User: A lone aspartate is the only acidic residue in this lysine-rich site on a DUF2200 domain-containing protein. What suits a minibinder here?

Target: MTKPKIYTMTFASVYPLYIQKAERKNRTQAEVDEIIYWLTGYDEKGLQQQLAQKVTMETFFEEAPNFNENAQLIKGVICGYRVEEIEDPLMQKIRYLDKLIDELAKGKAMEKILRT

Starting binder: SAAEDEAIAKRYLNLMNAILEEGRRRVAAGEADEDDDNFMGLGMSATELVDALRDDLFNYFYQVPQ

This is the structural model for those sequences.
């Protein structure tokens, strides 16, 4: 089965794009990292290890220590797609992260981004 | 290939950062207003251009390889 290009790109190559998207709107790398921790269950050491090992996006989400069940509360459009309607589990997880970073860049409060 | 895709991502990131830096330089130099919506004659602000480039890059990443 042919995979989207994003699946085989390294998380380390995508992560700087998320940081730049946030920082140009006066949000911080720490806030981006906090979103990642909330969504995936990684902590600082786990995230840095995956970055250093240059794991693929696929591996990054596969090895997530505790993918957050509250991700199901994430609704809305990112890049023309409603995240809640995505059928492929890996694509949906990637789009969840995309959506949350987009909310951060648009000024949403962390308490509202990190669904409870 | 994965290596080519990563190089593309790096080039886009560098371009986006350069656009933002040039926008700030022009405002500081008095060559543009802070609310300039016609960056380098393109009919959009530097921020809008960067957002469009990022969207274009992610659309490329979500394609299935031929």
């Amino acid at each position: 089965m042919t995979k989207p290009k994003i699946y085989t790109m390294t998380f380390a190559s995508v992560y700087p794009l998320y940081i730049q998207k946030a920082e140009r709107k006066n949000r911080t790398q720490a806030e981006v990292d906090e979103i990642i921790y909330w969504l995936t269950g990684y902590d600082e050491k786990g995230l840095q290890q995956q970055l250093a090992q240059k794991v693929t996006m696929e591996t990054f989400f596969e090895e997530a220590p505790n993918f957050n069940e509250n991700a199901q509360l994430i609704k809305g459009v990112i890049c023309g797609y409603r995240v809640e309607e995505i059928e492929d589990p890996l694509m949906q997880k990637i789009r969840y992260l995309d959506k949350l970073i987009d909310e951060l860049a648009k000024g949403k409060a962390m308490e509202k981004i990190l669904r409870t | 290939s994965a290596a080519e895709d990563e190089a593309i991502a790096k080039r886009y990131l560098n371009l986006m950062n350069a656009i933002l830096e040039e926008g700030r330089r022009r405002v500081a130099a008095g060559e543009a207003d802070e609310d300039d919506d016609n960056f380098m004659g393109l009919g959009m602000s530097a921020t809008e251009l960067v957002d469009a480039l990022r969207d274009d890059l992610f659309n490329y990443f979500y394609q299935v390889p031929q």

Model: Every structure and outcome here comes from comparing computed models, and none is measured. Each candidate carries binder substitutions and is judged against the template, the best design so far.

User: What happens with valine 50 to tyrosine and aspartate 51 to glutamate?

Model: The candidate underperforms in silico. In the template's second helix, Val50 grazes target Gln20 and Arg24, while Asp51 forms a salt bridge with that arginine. The larger replacements may crowd this spot, but cannot be placed reliably.

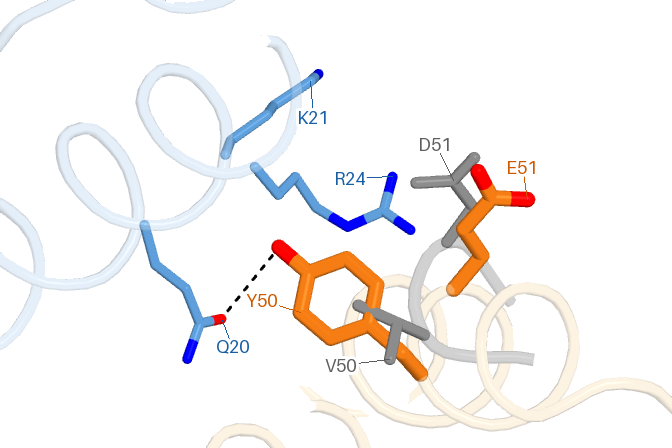
Valine 50 to tyrosine and aspartate 51 to glutamate, old side chains gray and new orange, with target Gln20, Lys21 and Arg24 blue. Dashes in these pictures mark polar contacts in a single prediction; the text counts only contacts that most of the models share.

User: Leucine 57 to tyrosine, with tyrosine 62 to tryptophan?

Model: This underperforms badly in silico. Binder Leu57 rests on target Leu17; Tyr62 lies against target Ile6, Met91, Ile94 and Arg95 and hydrogen-bonds to Asp98, the lone aspartate. The new arrangement is uncertain, but tryptophan lacks tyrosine's hydroxyl, which may matter.

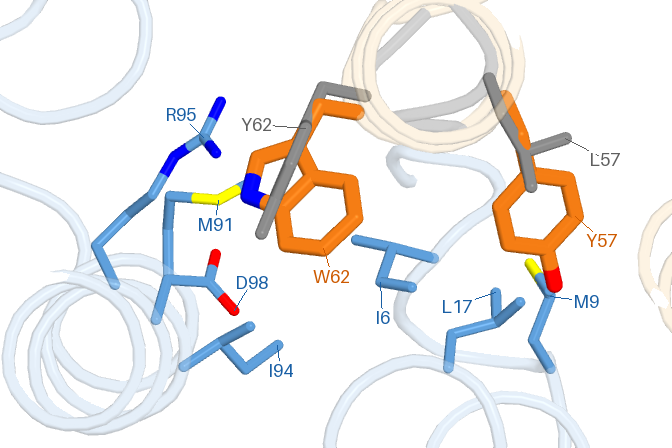
Leucine 57 to tyrosine and tyrosine 62 to tryptophan, near target Leu17 and Asp98.

User: Aspartate 5 to tryptophan and phenylalanine 61 to glutamine?

Model: In silico, the pair underperforms heavily. Binder Asp5, in the first helix, pairs with target Lys5, and Phe61 covers target Ile6 and Met9. No dependable complex emerges, perhaps because both a charge pair and hydrophobic cover disappear.

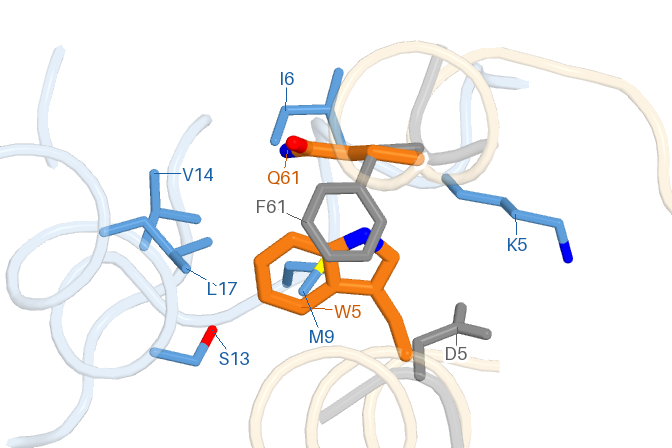
Aspartate 5 to tryptophan and phenylalanine 61 to glutamine, overlaid on the template's pose near target Lys5, Ile6 and Met9.

User: How about leucine 57 to tyrosine with tyrosine 60 to lysine?

Model: It underperforms in silico, with its placement unresolved. Binder Tyr60 leans on target Lys5, where another lysine could be repelled, and tyrosine may fit target Leu17 less well than leucine does.

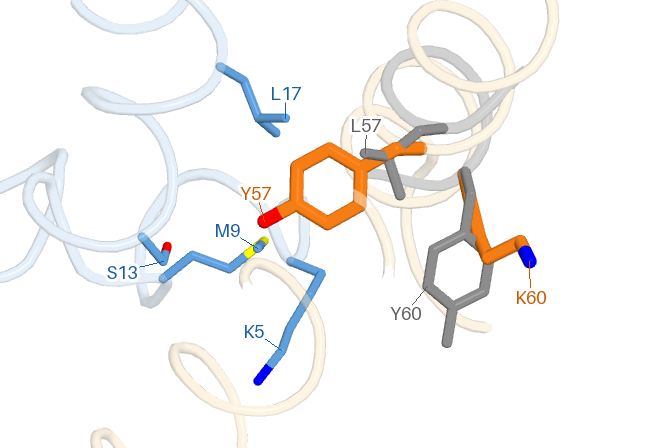
Leucine 57 to tyrosine and tyrosine 60 to lysine, near target Lys5 and Leu17.

User: Aspartate 37 to serine and valine 50 to alanine?

Model: This candidate outperforms by a wide margin in silico and becomes the template. Loop position 37 makes no lasting contact either way, but Ala50 settles against target Arg24. Binder Thr47 now reaches target Lys25, and salt bridges join binder Asp51 to Lys25 and binder Arg54 to target Asp98. Alanine may let the helix seat better, though neither substitution is tested alone.

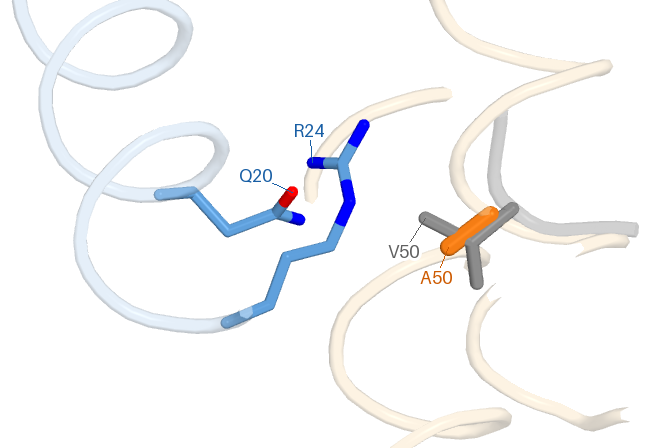
Valine 50 to alanine, beside target Gln20 and Arg24.

User: Leucine 13 to methionine plus phenylalanine 61 to tyrosine?

Model: Together they underperform severely in silico. Binder Leu13 touches target Pro16, Leu17 and Gln20, while Phe61 meets target Ile6, Met9 and Leu17. Burying a hydroxyl there could be costly, although no trustworthy structure shows this.

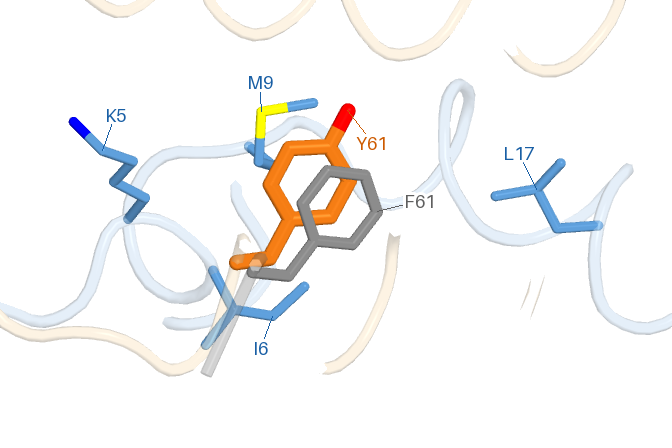
Phenylalanine 61 to tyrosine, near target Ile6, Met9 and Leu17.

User: And tyrosine 62 to histidine with glutamine 63 to aspartate?

Model: That underperforms greatly in silico. Binder Gln63, just past the second helix, bonds backbone to backbone with target Lys5. The new contacts are unclear, but histidine may be too short to inherit Tyr62's bond to target Asp98.

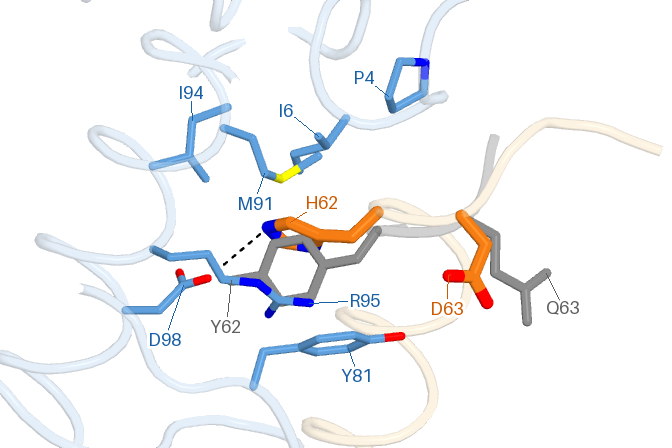
Tyrosine 62 to histidine and glutamine 63 to aspartate, near target Ile6, Arg95 and Asp98.

User: Phenylalanine 61 to valine and glutamine 63 to valine?

Model: The candidate underperforms sharply in silico and finds no clear docking position. Both original residues make backbone hydrogen bonds to target Lys5. Valine branches close to the backbone, which might distort that geometry.

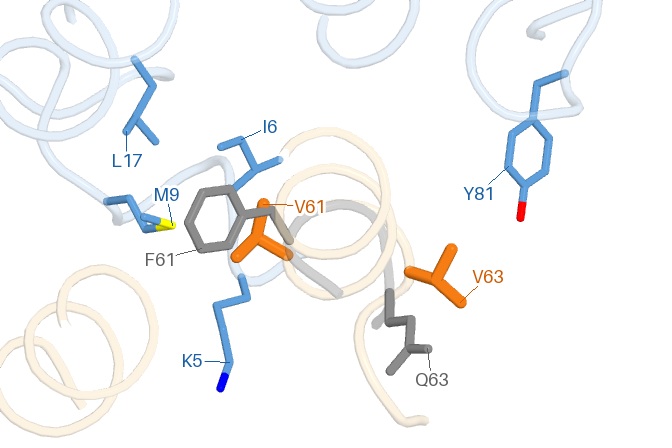
Phenylalanine 61 to valine and glutamine 63 to valine, near target Lys5 and Ile6.

User: Leucine 13 to valine, with phenylalanine 58 to leucine?

Model: In silico, this underperforms by a long way. Binder Phe58 nestles among target Val14, Leu17, Tyr18 and Asp98, and Leu13 also covers Leu17. Shrinking both plausibly leaves gaps, though the resulting complex is uncertain.

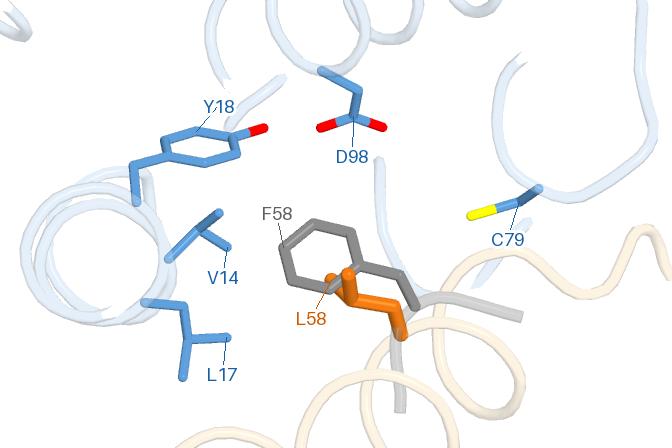
Phenylalanine 58 to leucine, among target Val14, Leu17 and Tyr18.

User: What about alanine 50 to aspartate and leucine 57 to phenylalanine?

Model: They underperform heavily in silico, without a credible binding arrangement. Aspartate might complement target Arg24, but could fit poorly where alanine sits against it. Phenylalanine may also crowd target Leu17.

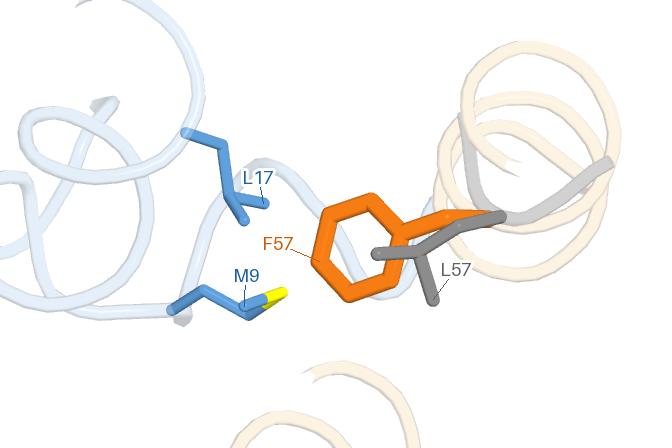
Leucine 57 to phenylalanine, near target Met9 and Leu17.

User: Lysine 10 to alanine and alanine 52 to arginine?

Model: This outperforms in silico, and both substitutions enter the template. Neither helical position holds a target contact before or after, and binder Phe58 merely stops touching target Asp98. The contacts do not explain the gain.

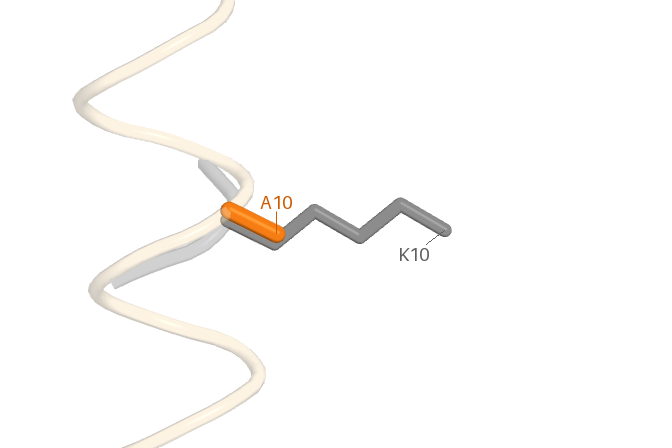
Lysine 10 to alanine, with no target residue near enough to draw.

User: Glutamate 6 to phenylalanine plus leucine 57 to glutamate?

Model: The pair underperforms severely in silico. Binder Glu6 hydrogen-bonds to the side chain and backbone of target Thr10, which a phenyl ring cannot do. The candidate's placement is doubtful, but Glu57 would bring charge against the target's hydrophobic Leu17.

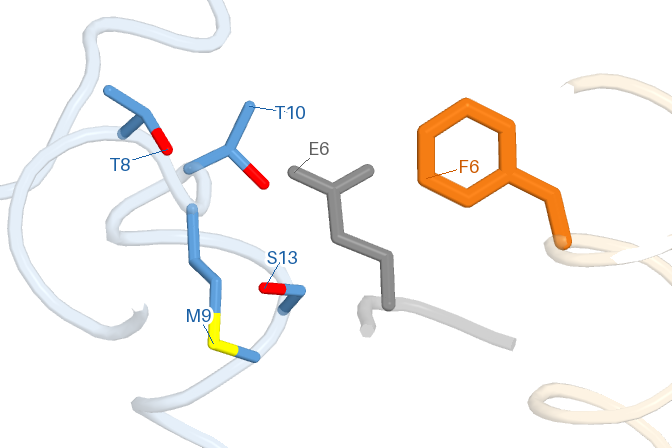
Glutamate 6 to phenylalanine, overlaid on the template's pose near target Thr10 and Ser13.

User: Arginine 54 to phenylalanine and glutamine 63 to asparagine?

Model: It roughly ties in silico, so the template stays. Binder Arg54 pairs with target Asp98 but sits near the positive Lys21. Phe54 trades both effects for packing against target Leu17 and Lys21, while Asn63 hydrogen-bonds to target Lys5 in place of the backbone pairing. Gains and losses may cancel.

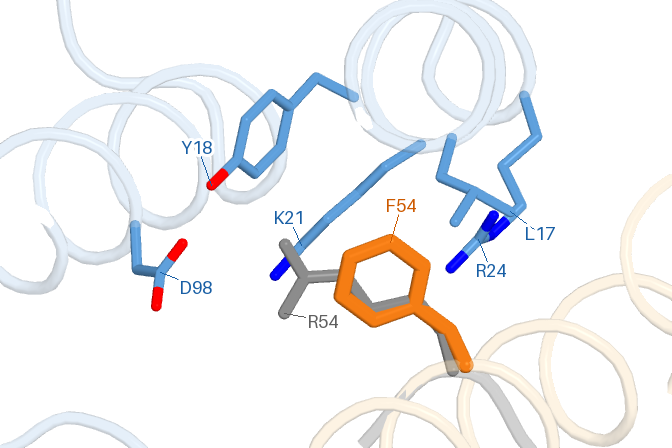
Arginine 54 to phenylalanine, near target Leu17, Lys21 and Asp98.

User: Arginine 54 to histidine with phenylalanine 61 to leucine?

Model: In silico, this candidate outperforms the template and replaces it. His54 gives up the salt bridge but lies against target Leu17 and Lys21, probably easing repulsion. Leu61 preserves the backbone bonds to target Lys5 and Ile6 and still covers Ile6 and Met9. Either substitution could be responsible.

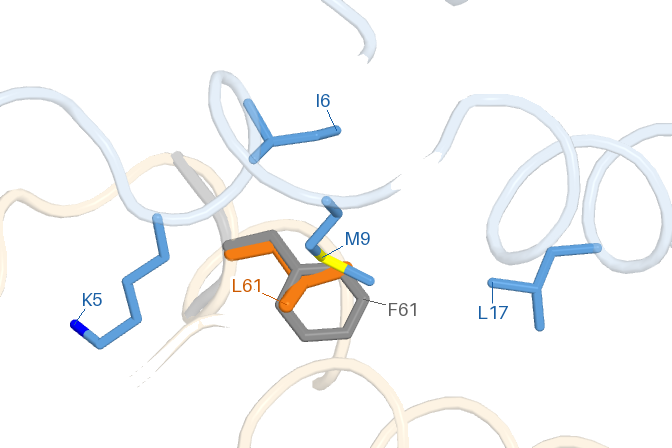
Phenylalanine 61 to leucine, near target Lys5, Ile6 and Met9.

User: Alanine 50 to glycine and aspartate 51 to leucine?

Model: That underperforms in silico. Gly50 only brushes target Arg24, and Leu51 exchanges salt bridges with target Arg24 and Lys25 for packing against Lys21 and Arg24. New hydrogen bonds elsewhere apparently fail to compensate, and glycine may loosen the helix.

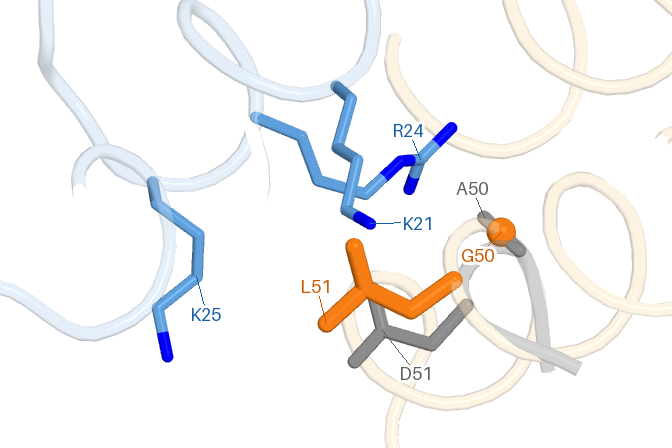
Alanine 50 to glycine and aspartate 51 to leucine, near target Lys21, Arg24 and Lys25.

User: Histidine 54 to glutamate, with asparagine 59 to serine?

Model: The combination underperforms in silico. Glu54 gains salt bridges with target Lys21 and Arg24 but leaves Leu17, and Ser59 loses asparagine's contact with target Cys79. Binder Phe58, Leu61 and Tyr62 also shed packing, which seems to outweigh the charge pairing.

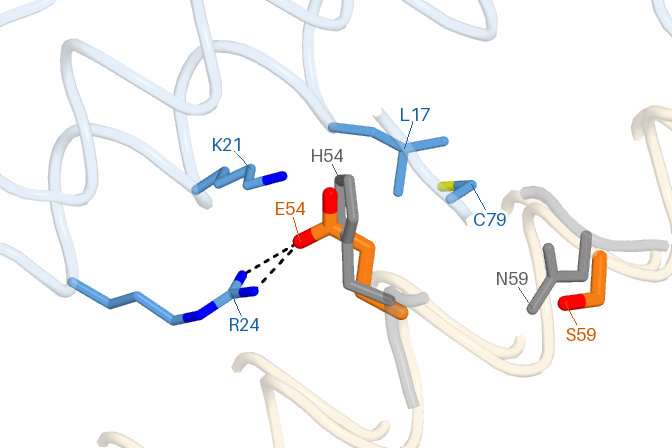
Histidine 54 to glutamate and asparagine 59 to serine, near target Leu17, Lys21, Arg24 and Cys79.

User: Which design ranks highest, and what does this target want?

Model: The best carries lysine 10 to alanine, aspartate 37 to serine, valine 50 to alanine, alanine 52 to arginine, arginine 54 to histidine and phenylalanine 61 to leucine. It far outperforms the start in silico, with a confidently predicted interface.

Its sequence: SAAEDEAIAARYLNLMNAILEEGRRRVAAGEADEDDSNFMGLGMSATELADRLHDDLFNYLYQVPQ

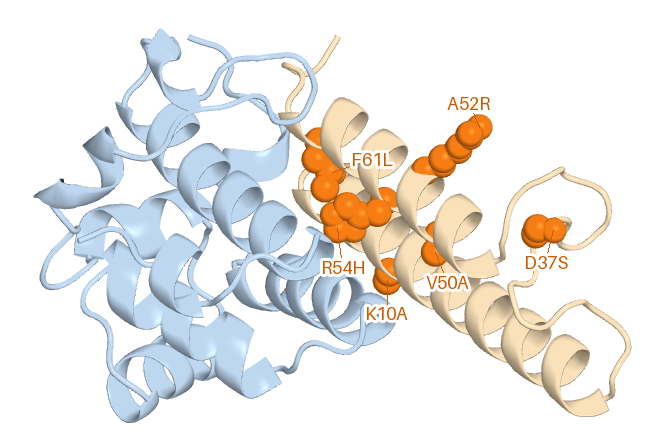
The whole complex, target pale blue and binder pale orange, with side chains that differ from the start as orange spheres.

The predictions favor hydrophobic binder residues Leu13, Leu57 and Phe58 around target Leu17, and leucine or phenylalanine at 61, with the backbone bonds of positions 61 and 63 intact. They also favor binder Tyr62 reaching target Asp98, Glu6 bonding to target Thr10, and Asp51 pairing with target Arg24 and Lys25. Small alanine suits binder position 50, and histidine suits 54.

Because substitutions come in pairs, individual preferences remain inferences. Still, the models argue against rings or charge at binder position 57, polar or beta-branched residues at 61, bulk, charge or glycine at 50, and salt bridges gained at the expense of packing.